# Fitting a nanobody to the loops of a bacterial phosphatase

How does a binder grip a surface where nonpolar patches lie among charges and hydrogen-bonding groups? Covering a nonpolar side chain is usually favorable, but covering a polar one strips away water that the binder must replace with a suitable partner. Our target, a bacterial phosphotyrosine protein phosphatase I domain-containing protein, poses both problems at once.

Target sequence: MPAPSASRVVFLCTGNICRSPLAEALARQKLGATGLSFSSAGLEAPAGHPASRSSVEYALAKGAELAEHASQPVTAGLLADTAWVIGMTRSHAAIFRSRWGRVYDGAIGVLGLPGVDLAGRTHTPDDTVEVDDPYGRDRDAYFACGDQIDHLLARWADTFTALSRASRDAAQGESG

The binder is a nanobody (VHH) of 112 residues, numbered sequentially rather than by an antibody scheme.

Starting design: EVQLVESGGGLVQAGGSLRLSCVASGIFIEGHILAWYRQPPGNERDWVATIEDPLTDDADSVKGRFTVSRDNAKNTLYLQMNSLEPEDTATYYCWDFMGAIWGQGTLVTVSS

Folding the sequences together gives this model.
């Protein structure tokens, strides 16, 4: 079970080099004042690989830091303090739930469905916005992907603000 | 059936060179992001070098000594390793990000 003050948000894609690192960097830039810890991981990601160069270029153009990214797989250690795992697509969320649902107690979401916890749900709406893989496409495709992630993250602000408040309240209760 | 098969490993003296190959079958590698990793004895796999056309990137520990390349007509990824050091001793693996598949590995031993 996550700690009562769990405050990590993990963005998830397959390789952790194109989409989820961008989501992490943009969230850290836009929502860093929340005090939440933003991270990313991949369902099929060997450790230690830098982000795709086009993703790094996009992040730089937005003033976000991604040049130091190192890919990582999902691990029990990463999940122990994690309140949200957010896939770029419905498939990411479904595969994660299938593999990790028995040991992960936090919320599971899709970036295109802001604030909706899919744990315990059997159906994700057919019109859920999905962040398509830009892999193998040109720079414009990567930049369109980045813009999509940026716009979707803005719609998570209320959810992350509520999480930040709840996490701080739990931590302060322990001090009394 | 998709396979990646590494070859070219062996015993070499420090300061020497080797060229590793990774031949793909069951899939065409043109356009893929392909990487070399290595696993030193008793350690985790570490990233070595990646080719993401038209660019390559390599880890600091091998910077300037190793060169990754590909030959799409032969469906093969290469790693040219120069100025080898005993610390380069490892099993070397190729990885295809699109296929999410490893090769079987080829052992490189660098003697002092």
């Amino acid at each position: 079970m996550p700690a009562p003050s769990a405050s990590r948000v993990v963005f998830l894609c397959t390789g952790n080099i194109c989409r989820s690192p961008l989501a992490e960097a943009l969230a850290r830039q836009k929502l860093g004042a929340t005090g939440l810890s933003f991270s990313s991981a991949g369902l099929e990601a060997p450790a230690g690989h830098p982000a795709s160069r086009s993703s790094v270029e996009y992040a730089l153009a937005k003033g976000a830091e991604l040049a130091e990214h190192a890919s990582q797989p999902v691990t029990a250690g990463l999940l122990a303090d994690t309140a949200w795992v957010i896939g770029m697509t419905r498939s990411h969320a479904a595969i994660f739930r299938s593999r990790w649902g028995r040991v992960y107690d936090g919320a599971i979401g899709v970036l295109g469905l802001p604030g909706v916890d899919l744990a315990g749900r059997t159906h994700t709406p057919d019109d859920t916005v999905e962040v398509d893989d830009p892999y193998g496409r040109d720079r414009d495709a990567y930049f369109a992907c980045g813009d999509q992630i940026d716009h979707l993250l803005a719609r998570w602000a209320d959810t992350f603000t509520a999480l930040s408040r709840a996490s701080r309240d739990a931590a302060q209760g322990e001090s009394g | 059936e998709v396979q990646l098969v590494e070859s070219g490993g062996g015993l070499v003296q420090a300061g020497g060179s080797l060229r590793l190959s990774c031949v793909a079958s069951g899939i065409f590698i043109e356009g893929h992001i392909l990487a070399w990793y290595r696993q030193p004895p008793g350690n985790e796999r570490d990233w070595v070098a990646t080719i993401e056309d038209p660019l390559t990137d390599d880890a600091d520990s091998v910077k300037g000594r190793f060169t990754v390349s590909r030959d799409n007509a032969k469906n093969t990824l290469y790693l040219q390793m120069n100025s080898l050091e005993p610390e380069d001793t490892a099993t070397y693996y190729c990885w295809d990000f699109m296929g999410a598949i490893w090769g079987q590995g080829t052992l490189v031993t660098v003697s002092s």

On the target, loops present I17, P46, H49, P50 and Y135, while a helix presents the oppositely charged R53 and E57. Each variant is built on the best design so far, called the working design, and compared with it. Every structure and effect described here comes from a computed model of the interface, not from measurement.

## Around the target's H49 and P50

Summary for T50S, in CDR2: a large predicted improvement. Threonine and serine both pack against target H49 and hydrogen-bond to it, so the edit keeps the hydroxyl and removes only a methyl group. The new contacts appear elsewhere: binder H32 meets target Y135, binder E52 meets target S52, and binder Y37 hydrogen-bonds to the backbone of target A47. The slimmer side chain may let the two surfaces settle together. T50S enters the working design.

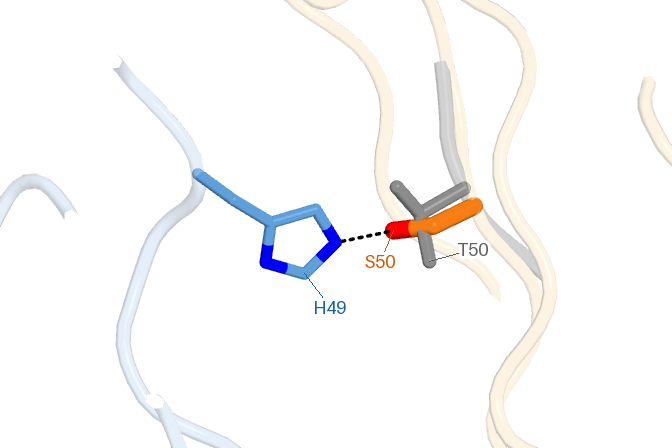
T50S beside target H49, with the old side chain in gray, the new one in orange and the target in blue. Throughout, dashed lines are the polar contacts of just the one model drawn; some don't hold up in repeat predictions, and the text doesn't count them.

S50A in CDR2, together with W95L in CDR3, is predicted to weaken binding greatly. Alanine still touches target H49 but cannot hydrogen-bond to it. Leucine keeps the tryptophan's contact with target P46 but no longer reaches E44. Binder D96 and the M98 backbone gain hydrogen bonds to target Y135, evidently without making up the difference. Either the missing hydroxyl or the missing ring could be responsible, and neither edit is kept.

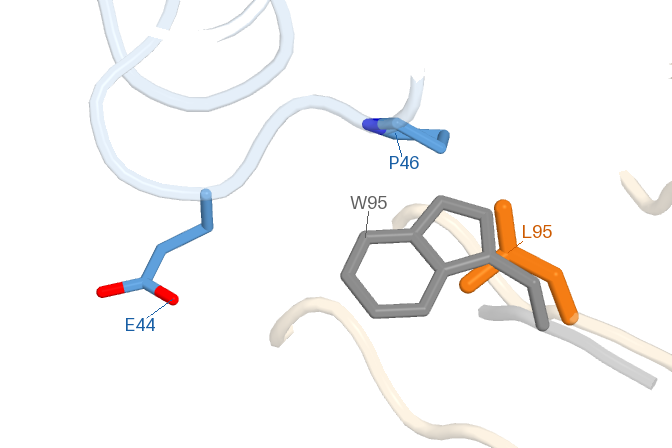
W95L with target E44 and P46.

Variant D57I, in CDR2, judged against the target: essentially no change in predicted affinity. The aspartate only grazes target P50 and R53, whereas isoleucine rests against P50, a reasonable nonpolar pairing. However, binder H32 loses its contact with target Y135, and the binder's T56 backbone loses a hydrogen bond to target R53. These changes may cancel, and D57 stays.

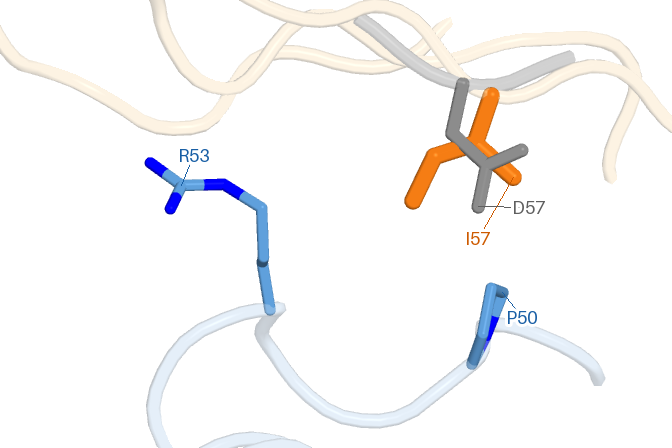
D57I with target P50 and R53.

Summary for S50N with E52A, both in CDR2: a large predicted setback. Beforehand, binder S50 hydrogen-bonds to target H49, while binder E52 touches target S52 and hydrogen-bonds to the backbone of R53. The variant has no reliable modelled arrangement, so we cannot describe its contacts. Asparagine may crowd the histidine, or alanine may remove a useful polar link. Both edits are dropped.

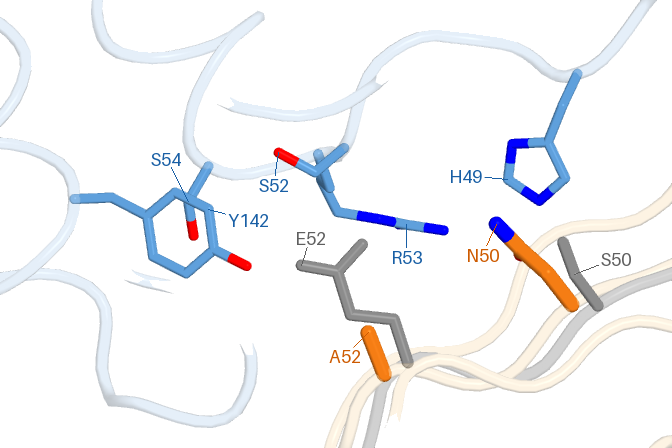
S50N and E52A with target H49, S52, R53, S54 and Y142.

## CDR1 and CDR3 near the target's Y135

G31K in CDR1, together with F97L in CDR3, weakens predicted binding. Lysine, like the glycine it replaces, scarcely reaches target Y135 and G136. The phenylalanine lies against target I17 and H49, while leucine keeps I17 and trades H49 for Y135. Nearby, binder W95 shifts from target E44 toward I17 and H49, and binder I33 loses I17. Removing an aromatic ring plausibly disturbs this cluster, although the added positive charge may also matter. The working design is unchanged.

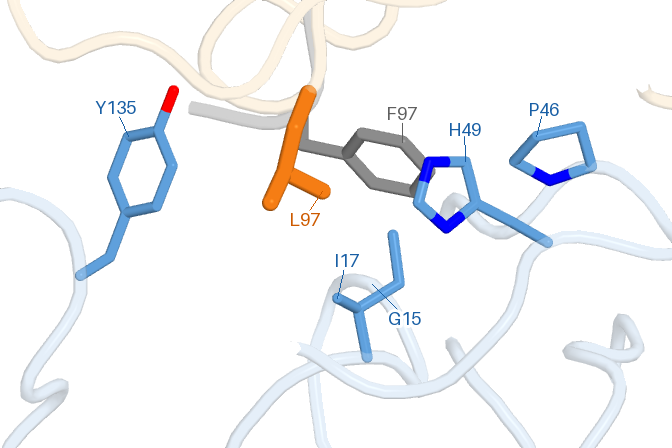
F97L with target G15, I17, P46, H49 and Y135.

Variant G99A, in CDR3, assessed against the target: no appreciable change in computed affinity. Neither residue makes a lasting contact with the target, and the only addition is binder F97 touching target P46. The loop seems to tolerate a methyl group here without profiting from it, so glycine remains.

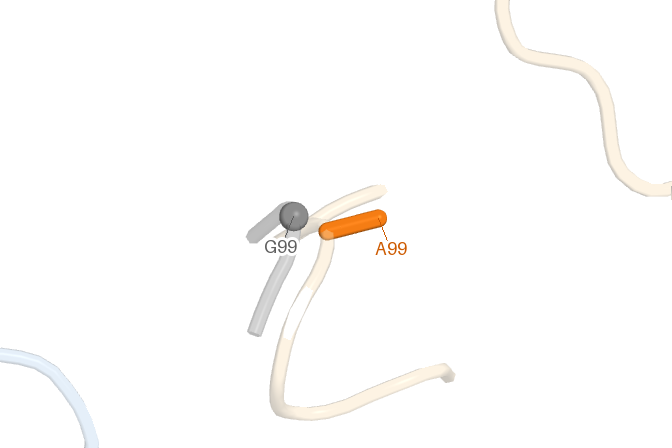
G99A, with no target residue close enough to be drawn.

Summary for G31D, in CDR1: a neutral change in the prediction. Glycine sits at the fringe of target Y135 and G136, and aspartate only brushes G136. A carboxylate that can stay in water would be expected to cost little and contribute little. The edit is not adopted.

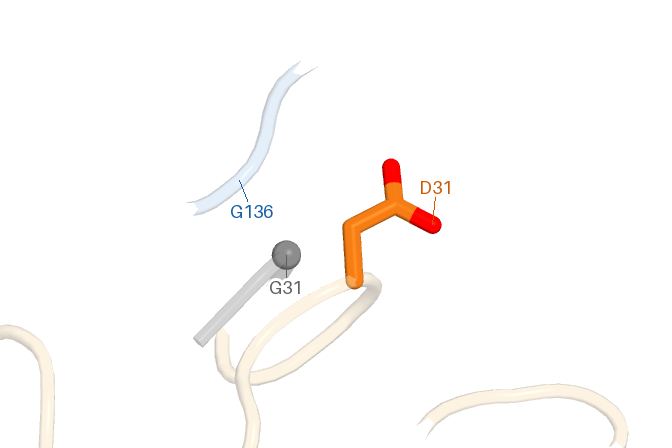
G31D beside target G136.

G31Q has no real effect on predicted binding. The longer, uncharged side chain likewise only skims target G136, though the binder's M98 backbone gains a hydrogen bond to target Y135. As with aspartate, a polar group at this edge seems to find no useful partner. The working design keeps G31.

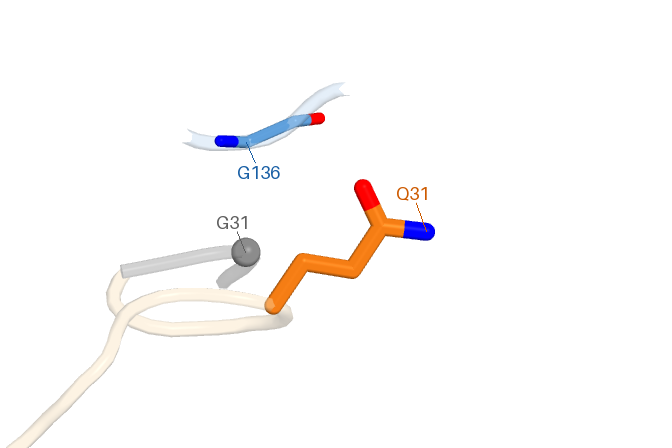
G31Q beside target G136.

## Side chains facing the target's H49 and I17

Variant A35D in CDR1 with T56S in CDR2, evaluated against the target: a large loss in predicted affinity. Alanine hardly touches target H49, whereas aspartate presses against it and forms a hydrogen bond. Meanwhile, binder S50 loses its packing on that histidine, binder I33 loses target I17, and binder Y37 loses its bond to target A47. At position 56, serine lacks the backbone hydrogen bond that threonine makes to target R53.

A new hydrogen bond need not repay the cost of burying a charge and displacing neighbors. That is one plausible reading, but T56S may share the responsibility. Neither edit is retained.

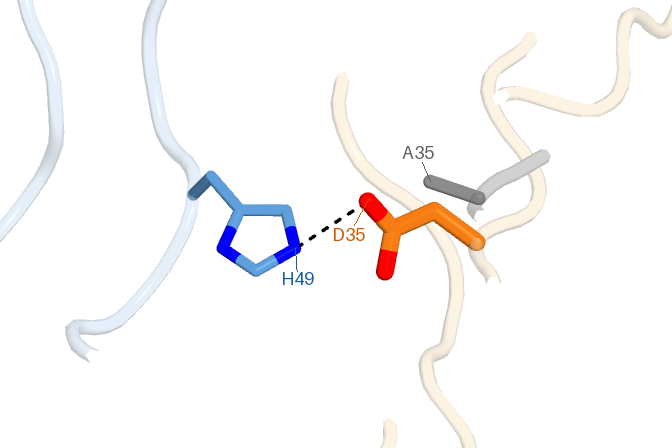
A35D beside target H49.

Summary for I33L in CDR1 with M98W in CDR3: a large setback in the model. Leucine preserves the isoleucine's packing and backbone hydrogen bond with target Y135, but touches H49 instead of I17. Tryptophan lies against Y135, as methionine does. The three contacts that arrived with T50S, made by binder H32, Y37 and E52, all disappear. Both edits keep a hydrophobic side chain, which suggests that shape matters here, though we cannot tell which edit does the harm. Both are discarded.

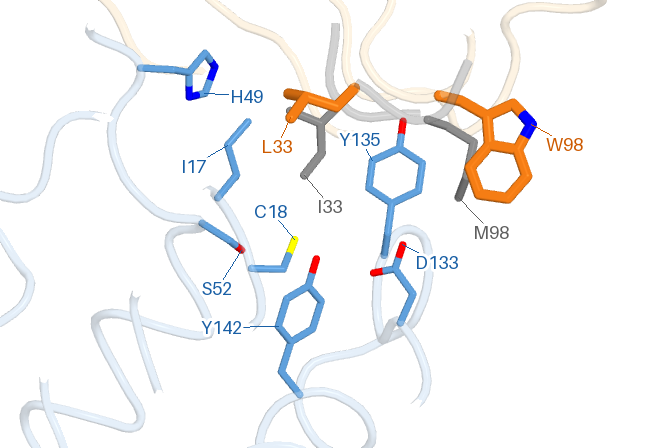
I33L and M98W among target residues including I17, H49 and Y135.

## The target's R53 helix and Y135 loop

G31Q in CDR1, together with L55Y in CDR2, improves predicted binding. Glutamine again only brushes target G136, and the bond from the binder's M98 backbone to target Y135 returns. Tyrosine maintains the leucine's packing on target R53 and adds a hydrogen bond to target E57. An aromatic ring suits an arginine, and its hydroxyl suits a neighboring carboxylate.

The gain comes despite weaker contact between binder H32 and target Y135 and the loss of the binder's T56 bond to target R53. Since G31Q alone is neutral, L55Y is the likely source. Both edits join the working design.

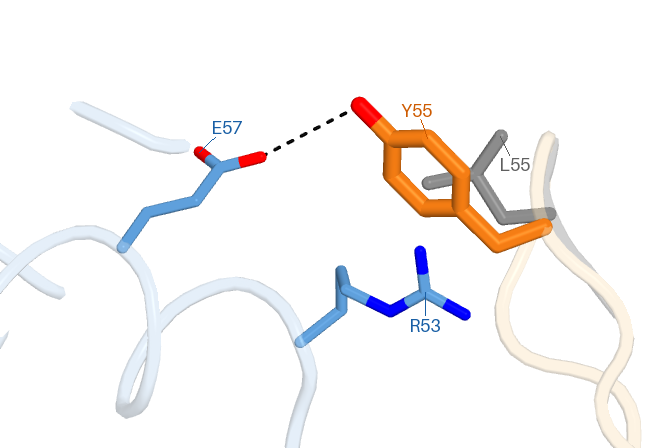
L55Y with target R53 and E57.

Variant H32E, in CDR1, modelled against the target: a large loss in predicted affinity. Histidine makes only glancing contact with target Y135, while glutamate packs against it and forms a hydrogen bond. The surroundings rearrange, however. Binder I33 loses target I17, binder E52 loses its packing on target R53, and binder W95 moves from target E44 toward I17 and H49. The new bond may pull the interface out of register, or the carboxylate may be costly to take out of water. H32 stays.

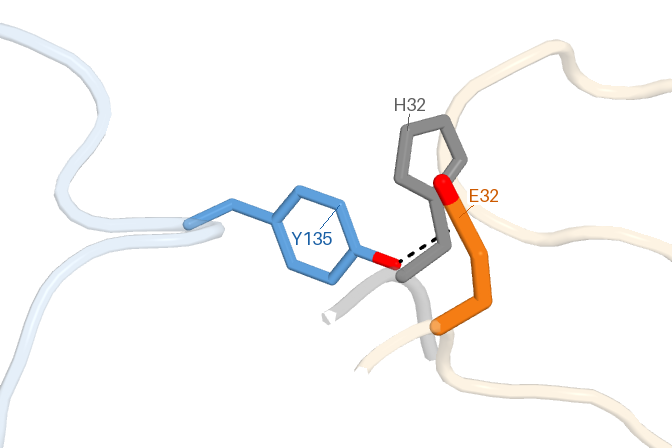
H32E beside target Y135.

Summary for Y55R with D57W, both in CDR2: a large computed setback. Arginine turns the tyrosine's hydrogen bond with target E57 into a salt bridge, but also brings positive charge close to target R53. Tryptophan covers target H49, P50 and R53, far more than the aspartate reaches. Binder E52 loses its packing on R53, and binder M98 loses its bond to target Y135. Repulsion, excess bulk or both could outweigh the new contacts, and the pair is left behind.

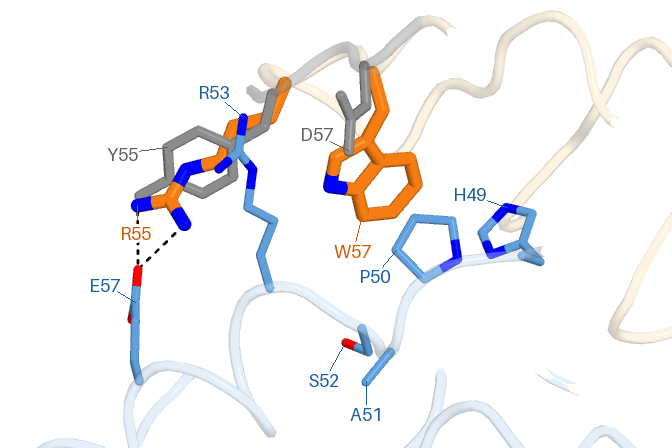
Y55R and D57W among target residues including H49, P50, R53 and E57.

S50D with E52Q, both in CDR2, is expected to weaken binding sharply. The first edit replaces the hydroxyl bonded to target H49 with a larger, charged group. The second removes the charge from a side chain that lies against target S52 and R53 and bonds to the R53 backbone. The model cannot place this variant with confidence, so the cause is uncertain. As with S50N and E52A, position 50 grows while position 52 loses its acid, and the two effects cannot be separated. Neither edit is kept.

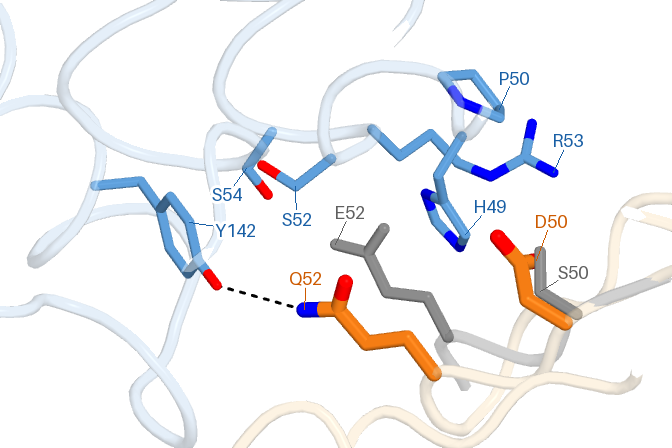
S50D and E52Q among target residues including H49, S52 and R53.

Variant E52D with D57E, both in CDR2, tested computationally against the target: a gain in predicted affinity. Both side chains stay acidic, but their reach changes. Shortened, binder D52 gives up its contacts with target R53 and only grazes target S52 and Y142. Lengthened, binder E57 forms a salt bridge with R53, which the aspartate had scarcely reached.

The binder's T56 backbone also regains its hydrogen bond to R53, while hydrogen bonds from binder I33 and M98 to target Y135, and from binder Y37 to target A47, are lost. The salt bridge is an attractive explanation, but neither edit is examined alone. Both are carried forward.

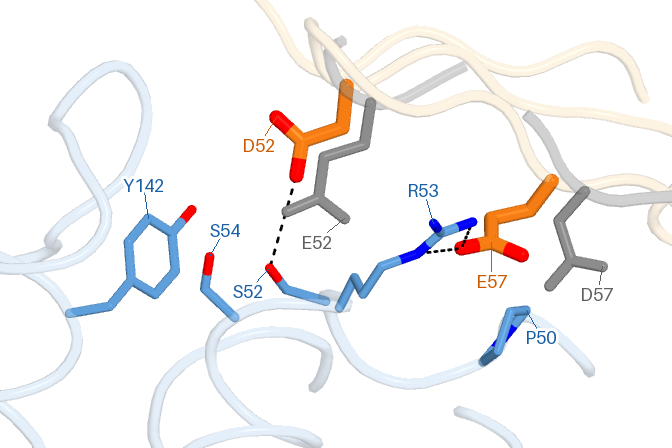
E52D and D57E among target residues including S52, R53 and Y142.

## What this target wants from a binder

The best design overall combines G31Q, T50S, E52D, L55Y and D57E. Its interface is modelled with confidence, and it is predicted to bind far better than the starting design.

Final design: EVQLVESGGGLVQAGGSLRLSCVASGIFIEQHILAWYRQPPGNERDWVASIDDPYTEDADSVKGRFTVSRDNAKNTLYLQMNSLEPEDTATYYCWDFMGAIWGQGTLVTVSS

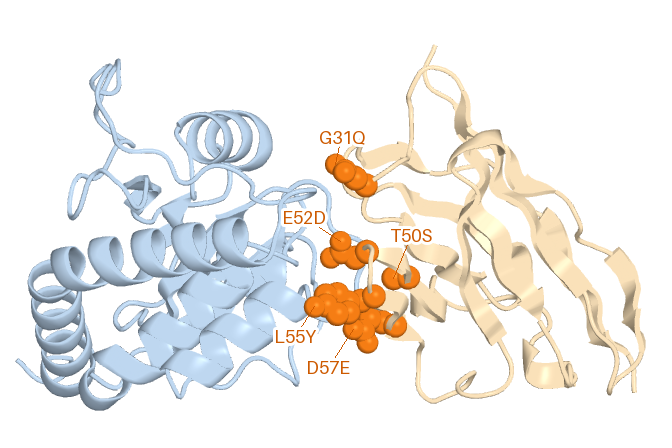
The final complex, with the target in pale blue, the binder in pale orange and the side chains that differ from the start as orange spheres.

The predictions favor a well-fitted, largely aromatic surface over the target's loops. Binder Y37, W95 and W102 cover target P46, and binder W47 covers target H49 and P50. Binder I33 and F97 meet target I17, with F97 also touching H49, while binder M98 lies against target Y135. The framework aromatics are never varied, so their role is inferred from contacts alone.

Opposite target H49, the predictions favor a small hydroxyl side chain, and serine at binder position 50 is the clearest single-edit gain. Around target R53, they favor tyrosine at binder position 55, the backbone hydrogen bond from T56, and acids at 52 and 57, with the longer one at 57. The tyrosine's bond to target E57 is not seen in the final model, so its packing on R53 is the steadier feature. Binder positions 31 and 99 appear tolerant but offer little.

The predictions argue against glutamate at binder position 32. More tentatively, because these edits come in pairs, they argue against shrinking the CDR3 aromatics, reshaping I33 and M98, crowding target H49 with larger or charged groups, and placing positive charge beside target R53. Above all, they favor new contacts that fit with the surrounding packing, since an extra hydrogen bond or salt bridge can still accompany a large predicted loss.